The target is molybdopterin adenylyltransferase from Eggerthellales.

Target sequence: MKFAIITCSDTRTLETDTAGNVLEELIAEKGWTCVSHVVTTDERSLIAQAIVTACGRFEADIVITCGGTGLSPRDVTPEATEDVCDRPVPGIAEGMRAYSMKFTNRAMLSRAMCMQRGKTLVINFPGSEKAVRENWEAVNEVLEHALAMMDGQGH

Starting minibinder: LEEFAERNWELLQRSGISKELKEKGGRFFLEIVRFRKRIRKEAKEAGLSEEEAERLFERIAEPLMKEFLEELEREVEEEERERRRRR

Predicted complex (target, then binder):
């Protein structure tokens, strides 16, 4: 499976993106490939453009965004995702929040979503290293099956 | 749309471009995305497939995106030249 990572942060650079780097390691541990890892600021249009580029140029099967899922006016990753994606996949986002609730009830404040864009699955993660590990644990086992379903293979 | 998004984003990431150009490029991209959603909605109501809707969108939007990118590239290069002169 091919993954793209988009970190959404006004302050991080690729060199300081600890959450995105952890995600790269987790992907590699499963034997999967990271085909793109970029950092963009918390601008709705830039995030949306990065998602489209990951789906098209990099042909990612799965795009994971890191950051921008909270309640701040600068937290716009869900809106950017909705701008460029086609169909919601609410069960994945619900599963991530439910798993995270085991560690903190602040997980209910997450506005993270999951959506399909064509044959690509786009998933919003929170921006901290700890939250990346927790959300990865929640979803990693269903990703291959999700892609098979998107290809029309059924169950 | 993917080629446009990639090139537009690359231009907007260049060091030293003005906030005005970043906002201009971002607004145009969002207008194109909103237009794509309108076309797909109307096409679905008219009984067209998603593929037919996408081809219709591209036929209308592609020359606009191409023209916009050419203008944006010129403006970015002009700002870069002006910045170098003021060093």
């Amino acid at each position: 499976m091919k993954f793209a990572i988009i970190t959404c942060s006004d302050t991080r650079t690729l060199e300081t993106d600890t959450a995105g780097n952890v995600l790269e390691e987790l992907i590699a541990e499963k034997g999967w490939t990271c085909v793109s890892h970029v950092v963009t600021t918390d601008e709705r249009s830039l995030i949306a453009q990065a998602i489209v580029t990951a789906c098209g140029r990099f042909e990612a099967d799965i795009v994971i965004t890191c950051g921008g899922t909270g309640l701040s006016p600068r937290d716009v990753t869900p809106e950017a995702t909705e701008d460029v994606c086609d169909r919601p996949v609410p069960g994945i986002a619900e599963g991530m929040r439910a798993y995270s609730m085991k560690f903190t009830n602040r997980a209910m404040l997450s506005r993270a979503m999951c959506m399909q864009r064509g044959k690509t699955l786009v998933i919003n993660f929170p921006g901290s290293e700890k939250a990346v590990r927790e959300n990865w644990e929640a979803v990693n086992e269903v990703l291959e099956h999700a892609l098979a379903m998107m290809d029309g293979q059924g169950h | 749309l993917e080629e446009f998004a990639e090139r537009n984003w690359e231009l907007l990431q260049r060091s030293g471009i003005s906030k005005e150009l970043k906002e201009k490029g971002g607004r145009f991209f969002l207008e194109i995305v909103r237009f794509r959603k309108r076309i797909r909605k109307e096409a679905k109501e008219a009984g067209l497939s998603e593929e037919e809707a996408e081809r219709l969108f591209e036929r209308i939007a592609e020359p606009l995106m191409k023209e916009f990118l050419e203008e944006l590239e010129r403006e970015v290069e002009e700002e870069e030249r002006e910045r170098r002169r003021r060093r």

Every complex described here is a computer model, so both the structures and the binding outcomes are predictions rather than measurements.

## Trial 1: Leu1→Phe and Trp9→Phe

If Leu1→Phe and Trp9→Phe are applied to the binder, predicted binding goes up. On the binder's first helix, Trp9 lies against the target's Thr40, Leu46 and Gln49. Phe9 keeps Leu46 and Gln49, including a backbone hydrogen bond to the latter, and trades Thr40 for Ala50. At the tip of the chain, Phe1 only grazes the target's Val52, much as leucine did.

The smaller ring may sit more comfortably against the target helix, though the two mutations are not tested apart. Both are carried forward in the parent, the best design so far.

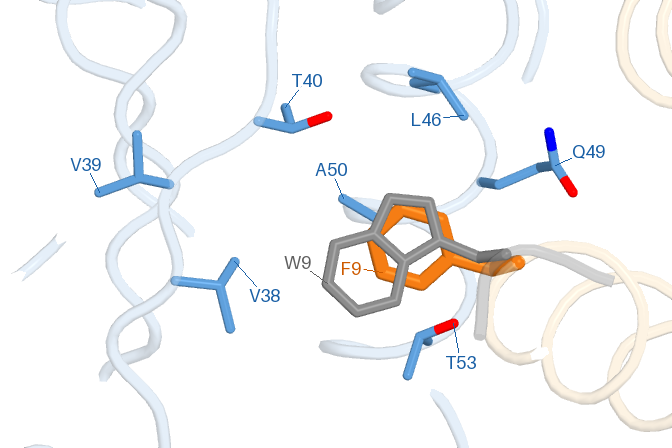
Trp9→Phe near the target's Thr40, Leu46, Gln49 and Ala50, with the old side chain in gray, the new one in orange and target residues in blue. Only one of the repeated predictions is pictured each time, with dashes for its possible hydrogen bonds; the text counts only contacts that most of the models share.

## Trial 2: Lys22→Arg

When Lys22→Arg is modeled, the complex is essentially unaffected. Lys22, on the binder's second helix, just brushes the target's Leu46. Arginine also comes within reach of Glu43 but forms no salt bridge, so the swap seems to leave a positive charge at the rim with little to do. The parent stays.

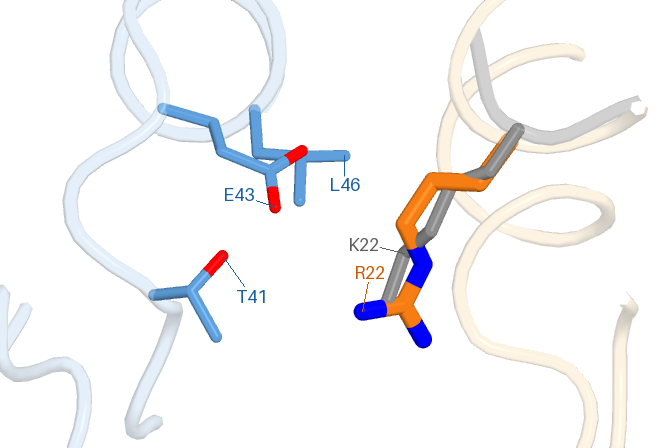
Lys22→Arg beside the target's Thr41, Glu43 and Leu46.

## Trial 3: Phe9→Val and Leu30→Ser

With Phe9→Val and Leu30→Ser, predicted binding suffers badly. In the parent, Phe9 covers the target's Leu46, Gln49 and Ala50, while Leu30 on the second helix rests against Ser45. The mutant cannot be placed reliably on the target, so there are no new contacts to read. Shrinking two hydrophobic side chains plausibly strips away too much packing, but either could be responsible. Neither mutation is kept.

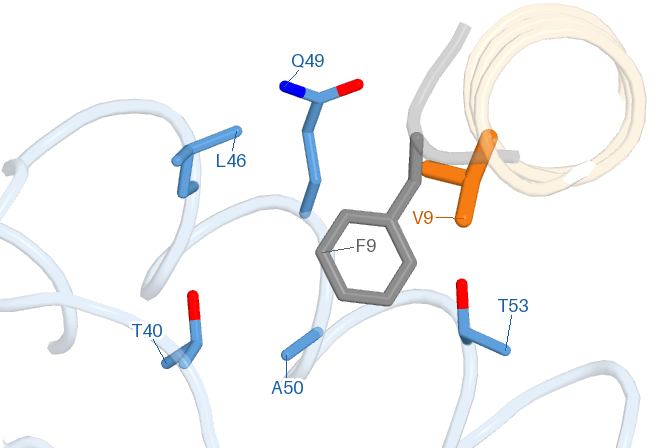
Phe9→Val with the target's Leu46, Gln49 and Ala50.

## Trial 4: Ala5→Val and Phe9→Asn

If the binder takes on Ala5→Val and Phe9→Asn, computed binding drops sharply. Val5, on the first helix, keeps alanine's contact with the target's Val52 and adds Gln49. Asn9 holds on to Gln49 but loses Leu46, Ala50 and the backbone hydrogen bond. The binder's Glu2 and Glu6 also slip away from Val52 and Thr53.

A small polar side chain is probably a poor cover for the nonpolar patch under the ring, although Val5 may contribute to the loss. The parent stands.

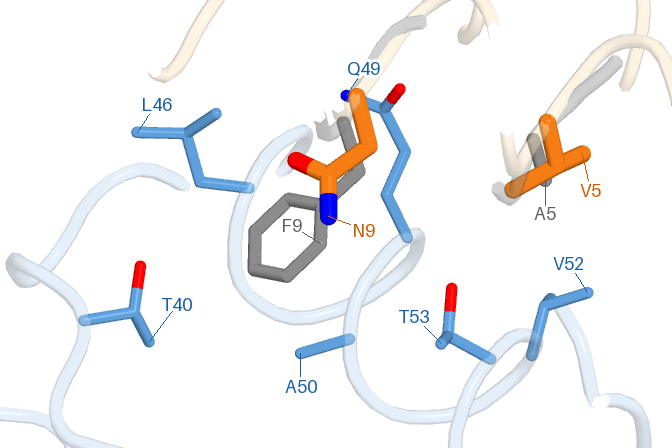
Ala5→Val and Phe9→Asn along the target's Leu46, Gln49, Ala50 and Val52.

## Trial 5: Gly26→Gln

Modeling Gly26→Gln destabilizes the complex. Gly26, on the second helix, sits just within reach of the target's Ser45. Glutamine presses against Ser45 and Leu46, with a backbone hydrogen bond to Ser45. These added contacts do not explain the decline. One possibility is that the two helices approach best with no side chain between them here. Glycine stays.

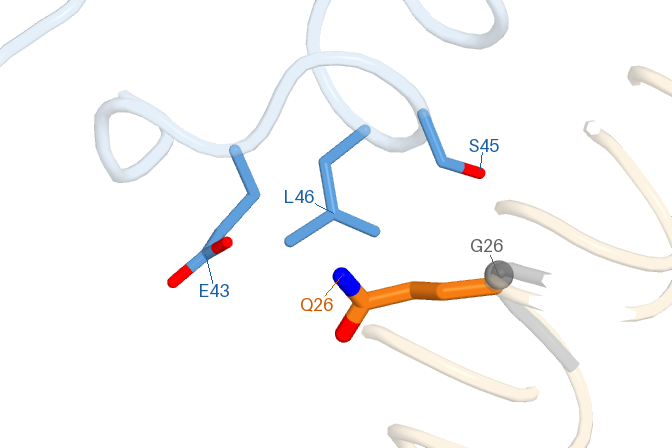
Gly26→Gln next to the target's Glu43, Ser45 and Leu46.

## Trial 6: Gln13→Glu and Arg36→Glu

For Gln13→Glu with Arg36→Glu, predicted binding is much weaker. Gln13, on the first helix, skims the target's Val39, Thr40 and Leu46, whereas Glu13 hydrogen-bonds to Thr40. On the second helix, Arg36 sits near the like-charged Arg117 of the target, and Glu36 makes no lasting contact.

Both changes look harmless locally, but the binder's Glu2 and Glu6 lose their packing against Val52 and Thr53. Adding negative charge to a binder already rich in glutamate may unsettle its fit, though the cause is unclear. Both mutations are dropped.

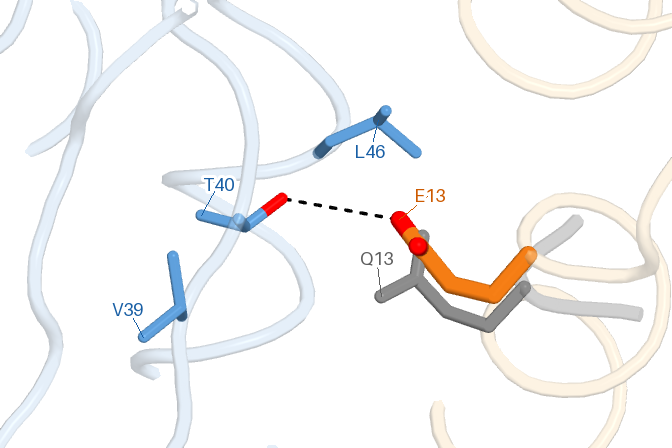
Gln13→Glu near the target's Val39, Thr40 and Leu46.

## Trial 7: Glu2→Asp

If Glu2→Asp is applied, binding is expected to go up. At the start of the first helix, both residues lie against the target's Val52 and form a salt bridge with Arg117, so the contacts alone do not account for the gain. Aspartate is shorter and less flexible, and may make the same bridge with less loss of freedom. It also tends to suit the first turn of a helix. Asp2 joins the parent.

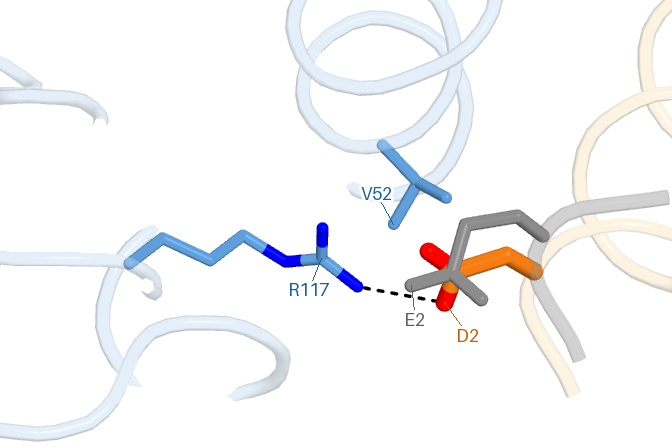
Glu2→Asp with the target's Val52 and Arg117.

## Trial 8: Asn8→Leu

When Asn8→Leu is modeled, the complex is about as stable as before. Asn8, on the first helix, both touches and hydrogen-bonds to the target's Gln49. Leucine keeps the contact and gives up the bond. That bond may be worth little, or leucine's stronger preference for helices may make up for it. The parent keeps asparagine.

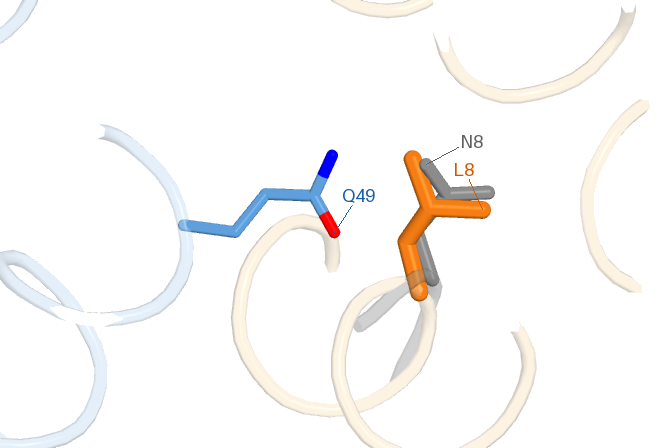
Asn8→Leu beside the target's Gln49.

## Trial 9: Arg34→Lys and Glu70→Ala

With Arg34→Lys and Glu70→Ala, predicted binding is unchanged. These positions, on the binder's second and third helices, have no persistent contact with the target before or after. The binder's Lys37 loses its hydrogen bond to the backbone of the target's Glu82, apparently at little cost. The parent is retained.

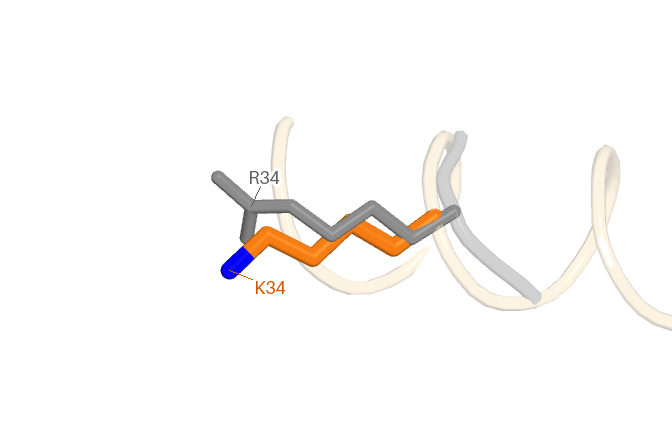
Arg34→Lys, with no target residue close enough to be drawn.

## Trial 10: Phe9→Tyr and Gln13→His

If Phe9→Tyr and Gln13→His are introduced, computed binding goes down. Tyr9 reproduces phenylalanine's contacts with the target's Leu46, Gln49 and Ala50. His13 settles against Leu46, which glutamine only skimmed.

Nothing here obviously explains the loss. Tyrosine's hydroxyl may be awkward in a largely nonpolar spot, or two rings a helical turn apart may crowd each other. Neither mutation is carried forward.

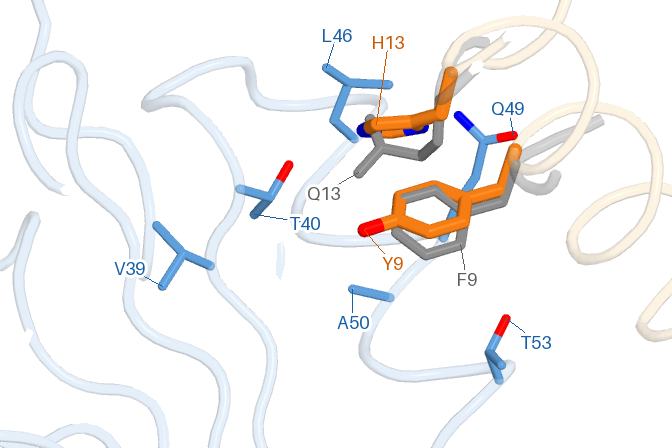
Phe9→Tyr and Gln13→His near the target's Thr40, Leu46, Gln49 and Ala50.

## Trial 11: Leu12→Trp and Lys37→His

Modeling Leu12→Trp with Lys37→His strongly destabilizes the complex. Trp12 touches the target's Leu46 as leucine did, but the binder's neighboring Phe9 shifts off Leu46 and toward Thr53. On the second helix, Lys37 has a salt bridge to the target's Asp83 and a hydrogen bond to the backbone of Glu82. His37 still touches Asp83 and bonds to its backbone, but the salt bridge is gone.

Displacement of Phe9 by the bulky tryptophan and the loss of lysine's charge are both plausible causes. The parent stays.

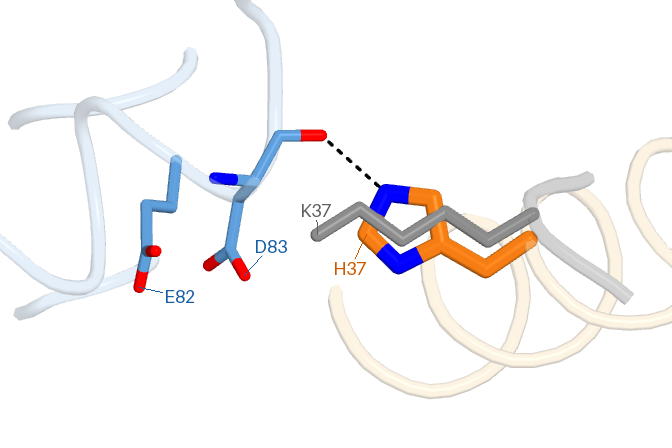
Lys37→His with the target's Glu82 and Asp83.

## Trial 12: Glu6→Leu and Leu12→Met

For Glu6→Leu and Leu12→Met, predicted binding suffers. Glu6, on the first helix, lies against the target's Thr53 and hydrogen-bonds to the backbone of Arg57. Leu6 touches both residues without that bond, while Met12 keeps leucine's contact with Leu46. Leucine may be an awkward shape at position 6, or flexible methionine may cover Leu46 less well, and this trial cannot separate the two. Both are set aside.

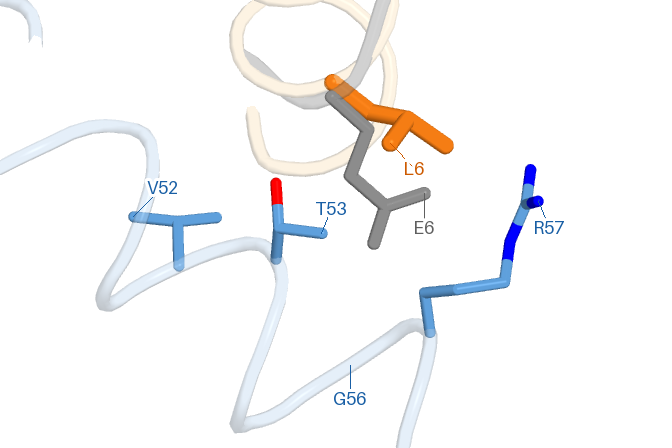
Glu6→Leu beside the target's Thr53 and Arg57.

## Trial 13: Glu6→Ala and Asn8→Leu

If Glu6→Ala and Asn8→Leu are applied together, predicted binding goes up. Ala6 gives up glutamate's hydrogen bond and nestles against the target's Thr53 and Arg57, while Leu8 again touches Gln49 without bonding to it. The start of the binder now engages more fully: Phe1 rests on the target's Val52, Asp2 reaches Gly56, and Glu3 forms a salt bridge with Arg57.

Asn8→Leu alone was neutral on this same parent, which points to Ala6, by itself or in concert with Leu8. A small side chain may let the helix settle closer, which would also fit leucine's poorer showing at position 6. Both mutations enter the parent.

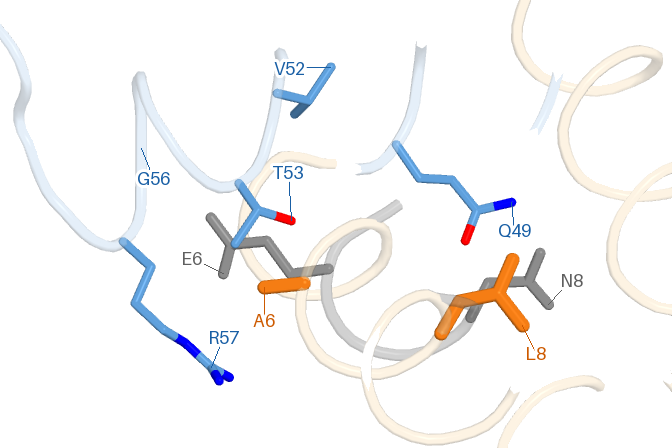
Glu6→Ala and Asn8→Leu along the target's Gln49, Thr53 and Arg57.

## Trial 14: Gln13→Thr and Glu58→Asp

When Gln13→Thr and Glu58→Asp are modeled, the complex is largely unaffected. In the current parent, Gln13 hydrogen-bonds to the backbone of Val39 on a target strand. The shorter threonine loses that bond and only grazes Leu46. Position 58, on the third helix, stays clear of the target. A new salt bridge between the binder's Arg40 and the target's Asp86 may compensate, or the lost bond may matter little. The parent is unchanged.

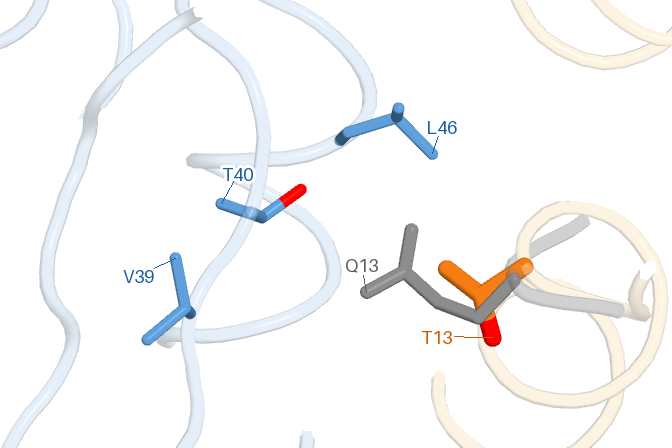
Gln13→Thr near the target's Val39, Thr40 and Leu46.

## Trial 15: Val33→Ala

With Val33→Ala, computed binding holds level. Val33, on the second helix, leans on the target's Asp83, whereas alanine makes only glancing contact with Asp83 and Val84. Elsewhere, the binder's Leu30 picks up the target's Arg44, and Gln13 loses its bond to Val39. Valine's packing beside a charged residue seems to contribute little, but removing it brings no gain, so it stays.

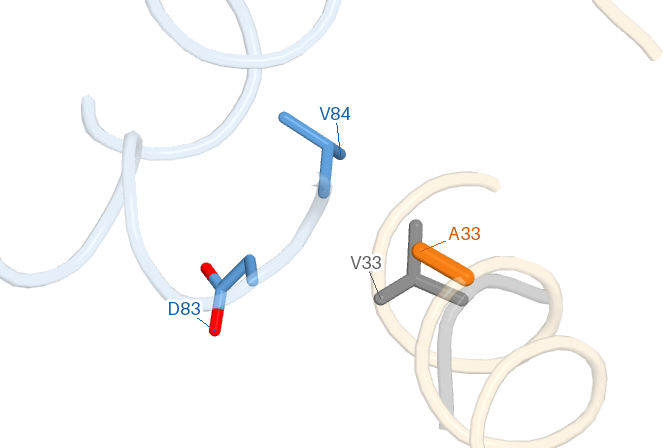
Val33→Ala with the target's Asp83 and Val84.

## Trial 16: Lys22→Arg and Arg87→Gln

If Lys22→Arg and Arg87→Gln are applied, predicted binding stays flat. Lys22 has no lasting target contact in this parent, and arginine merely brushes the target's Leu46. Position 87, the binder's last residue, is off the interface with either side chain. Neither mutation is adopted.

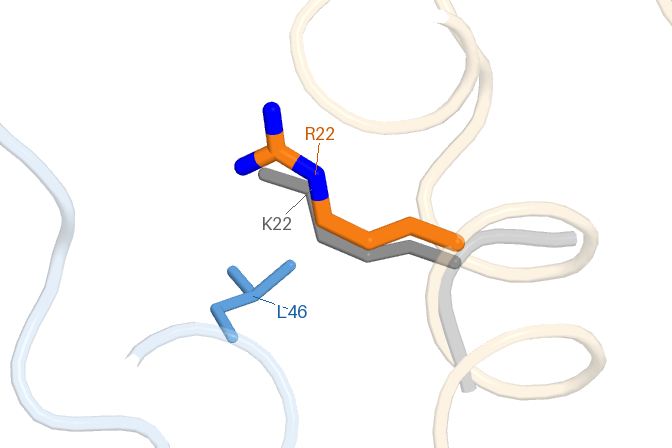
Lys22→Arg near the target's Leu46.

## Trial 17: Lys22→Arg

Modeled alone on the current parent, Lys22→Arg leaves the complex about as stable. The longer side chain again just reaches the target's Leu46. This agrees with the earlier trials and suggests that the two positive residues are interchangeable here. Lysine remains.

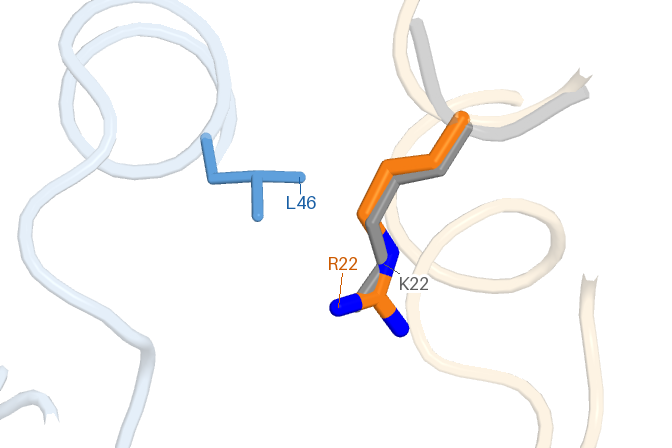
Lys22→Arg beside the target's Leu46.

## Trial 18: Val33→Ala and Leu64→Arg

For Val33→Ala with Leu64→Arg, predicted binding is much the same. Ala33 again loosens the contact with the target's Asp83, and position 64 on the third helix stays out of the interface. The binder's Gln13 loses its bond to Val39 and Lys37 its packing against Asp83, while its Arg40 gains a salt bridge to the target's Asp86. These shifts may roughly cancel, and the parent stands.

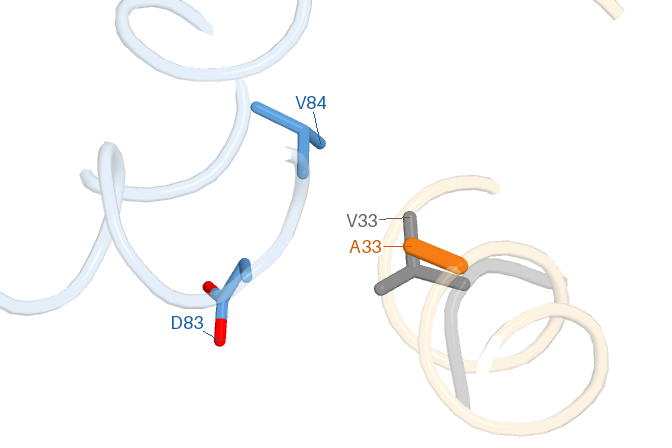
Val33→Ala next to the target's Asp83 and Val84.

## The final design

The best design is the one from trial 13, carrying Leu1→Phe, Glu2→Asp, Glu6→Ala, Asn8→Leu and Trp9→Phe. It is predicted to bind far better than the start, and its interface is modeled with confidence.

Final sequence: FDEFAARLFELLQRSGISKELKEKGGRFFLEIVRFRKRIRKEAKEAGLSEEEAERLFERIAEPLMKEFLEELEREVEEEERERRRRR

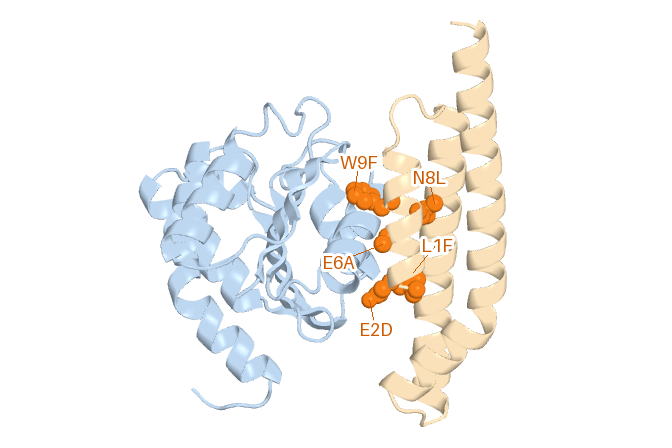
The whole final complex, with the target in pale blue, the binder in pale orange and the side chains that differ from the start as orange spheres.

## What this target wants

The predictions favor a binder whose first helix lies snugly along the target helix from Ser45 to Arg57. Phenylalanine is the preferred residue at binder position 9, where it finally spans the target's Val38, Thr40, Leu46, Gln49 and Ala50, with Leu12 alongside on Leu46. Alanines at 5 and 6 sit against the target's Val52 and Thr53. Acidic residues meet the target's arginines, with the short Asp2 favored for Arg117, and Glu3 and Glu10 pairing with Arg57.

On the second helix, the favored design has glycine at 26 facing the target's Ser45, hydrophobic Phe29 and Leu30 over Ala48, Gln49, Val84 and Ser45, and Lys37 beside Glu82 and Asp83. Binder positions 8, 22, 33 and 34 tolerate the substitutions tried, as do those tested on the third helix.

The predictions argue against glutamine at 26. Less firmly, since these mutations came in pairs, they discourage small or polar residues at 9, replacing Leu12 or Lys37, and glutamates at 13 and 36 together. Across these models, a close fit appears to count for more than an extra hydrogen bond.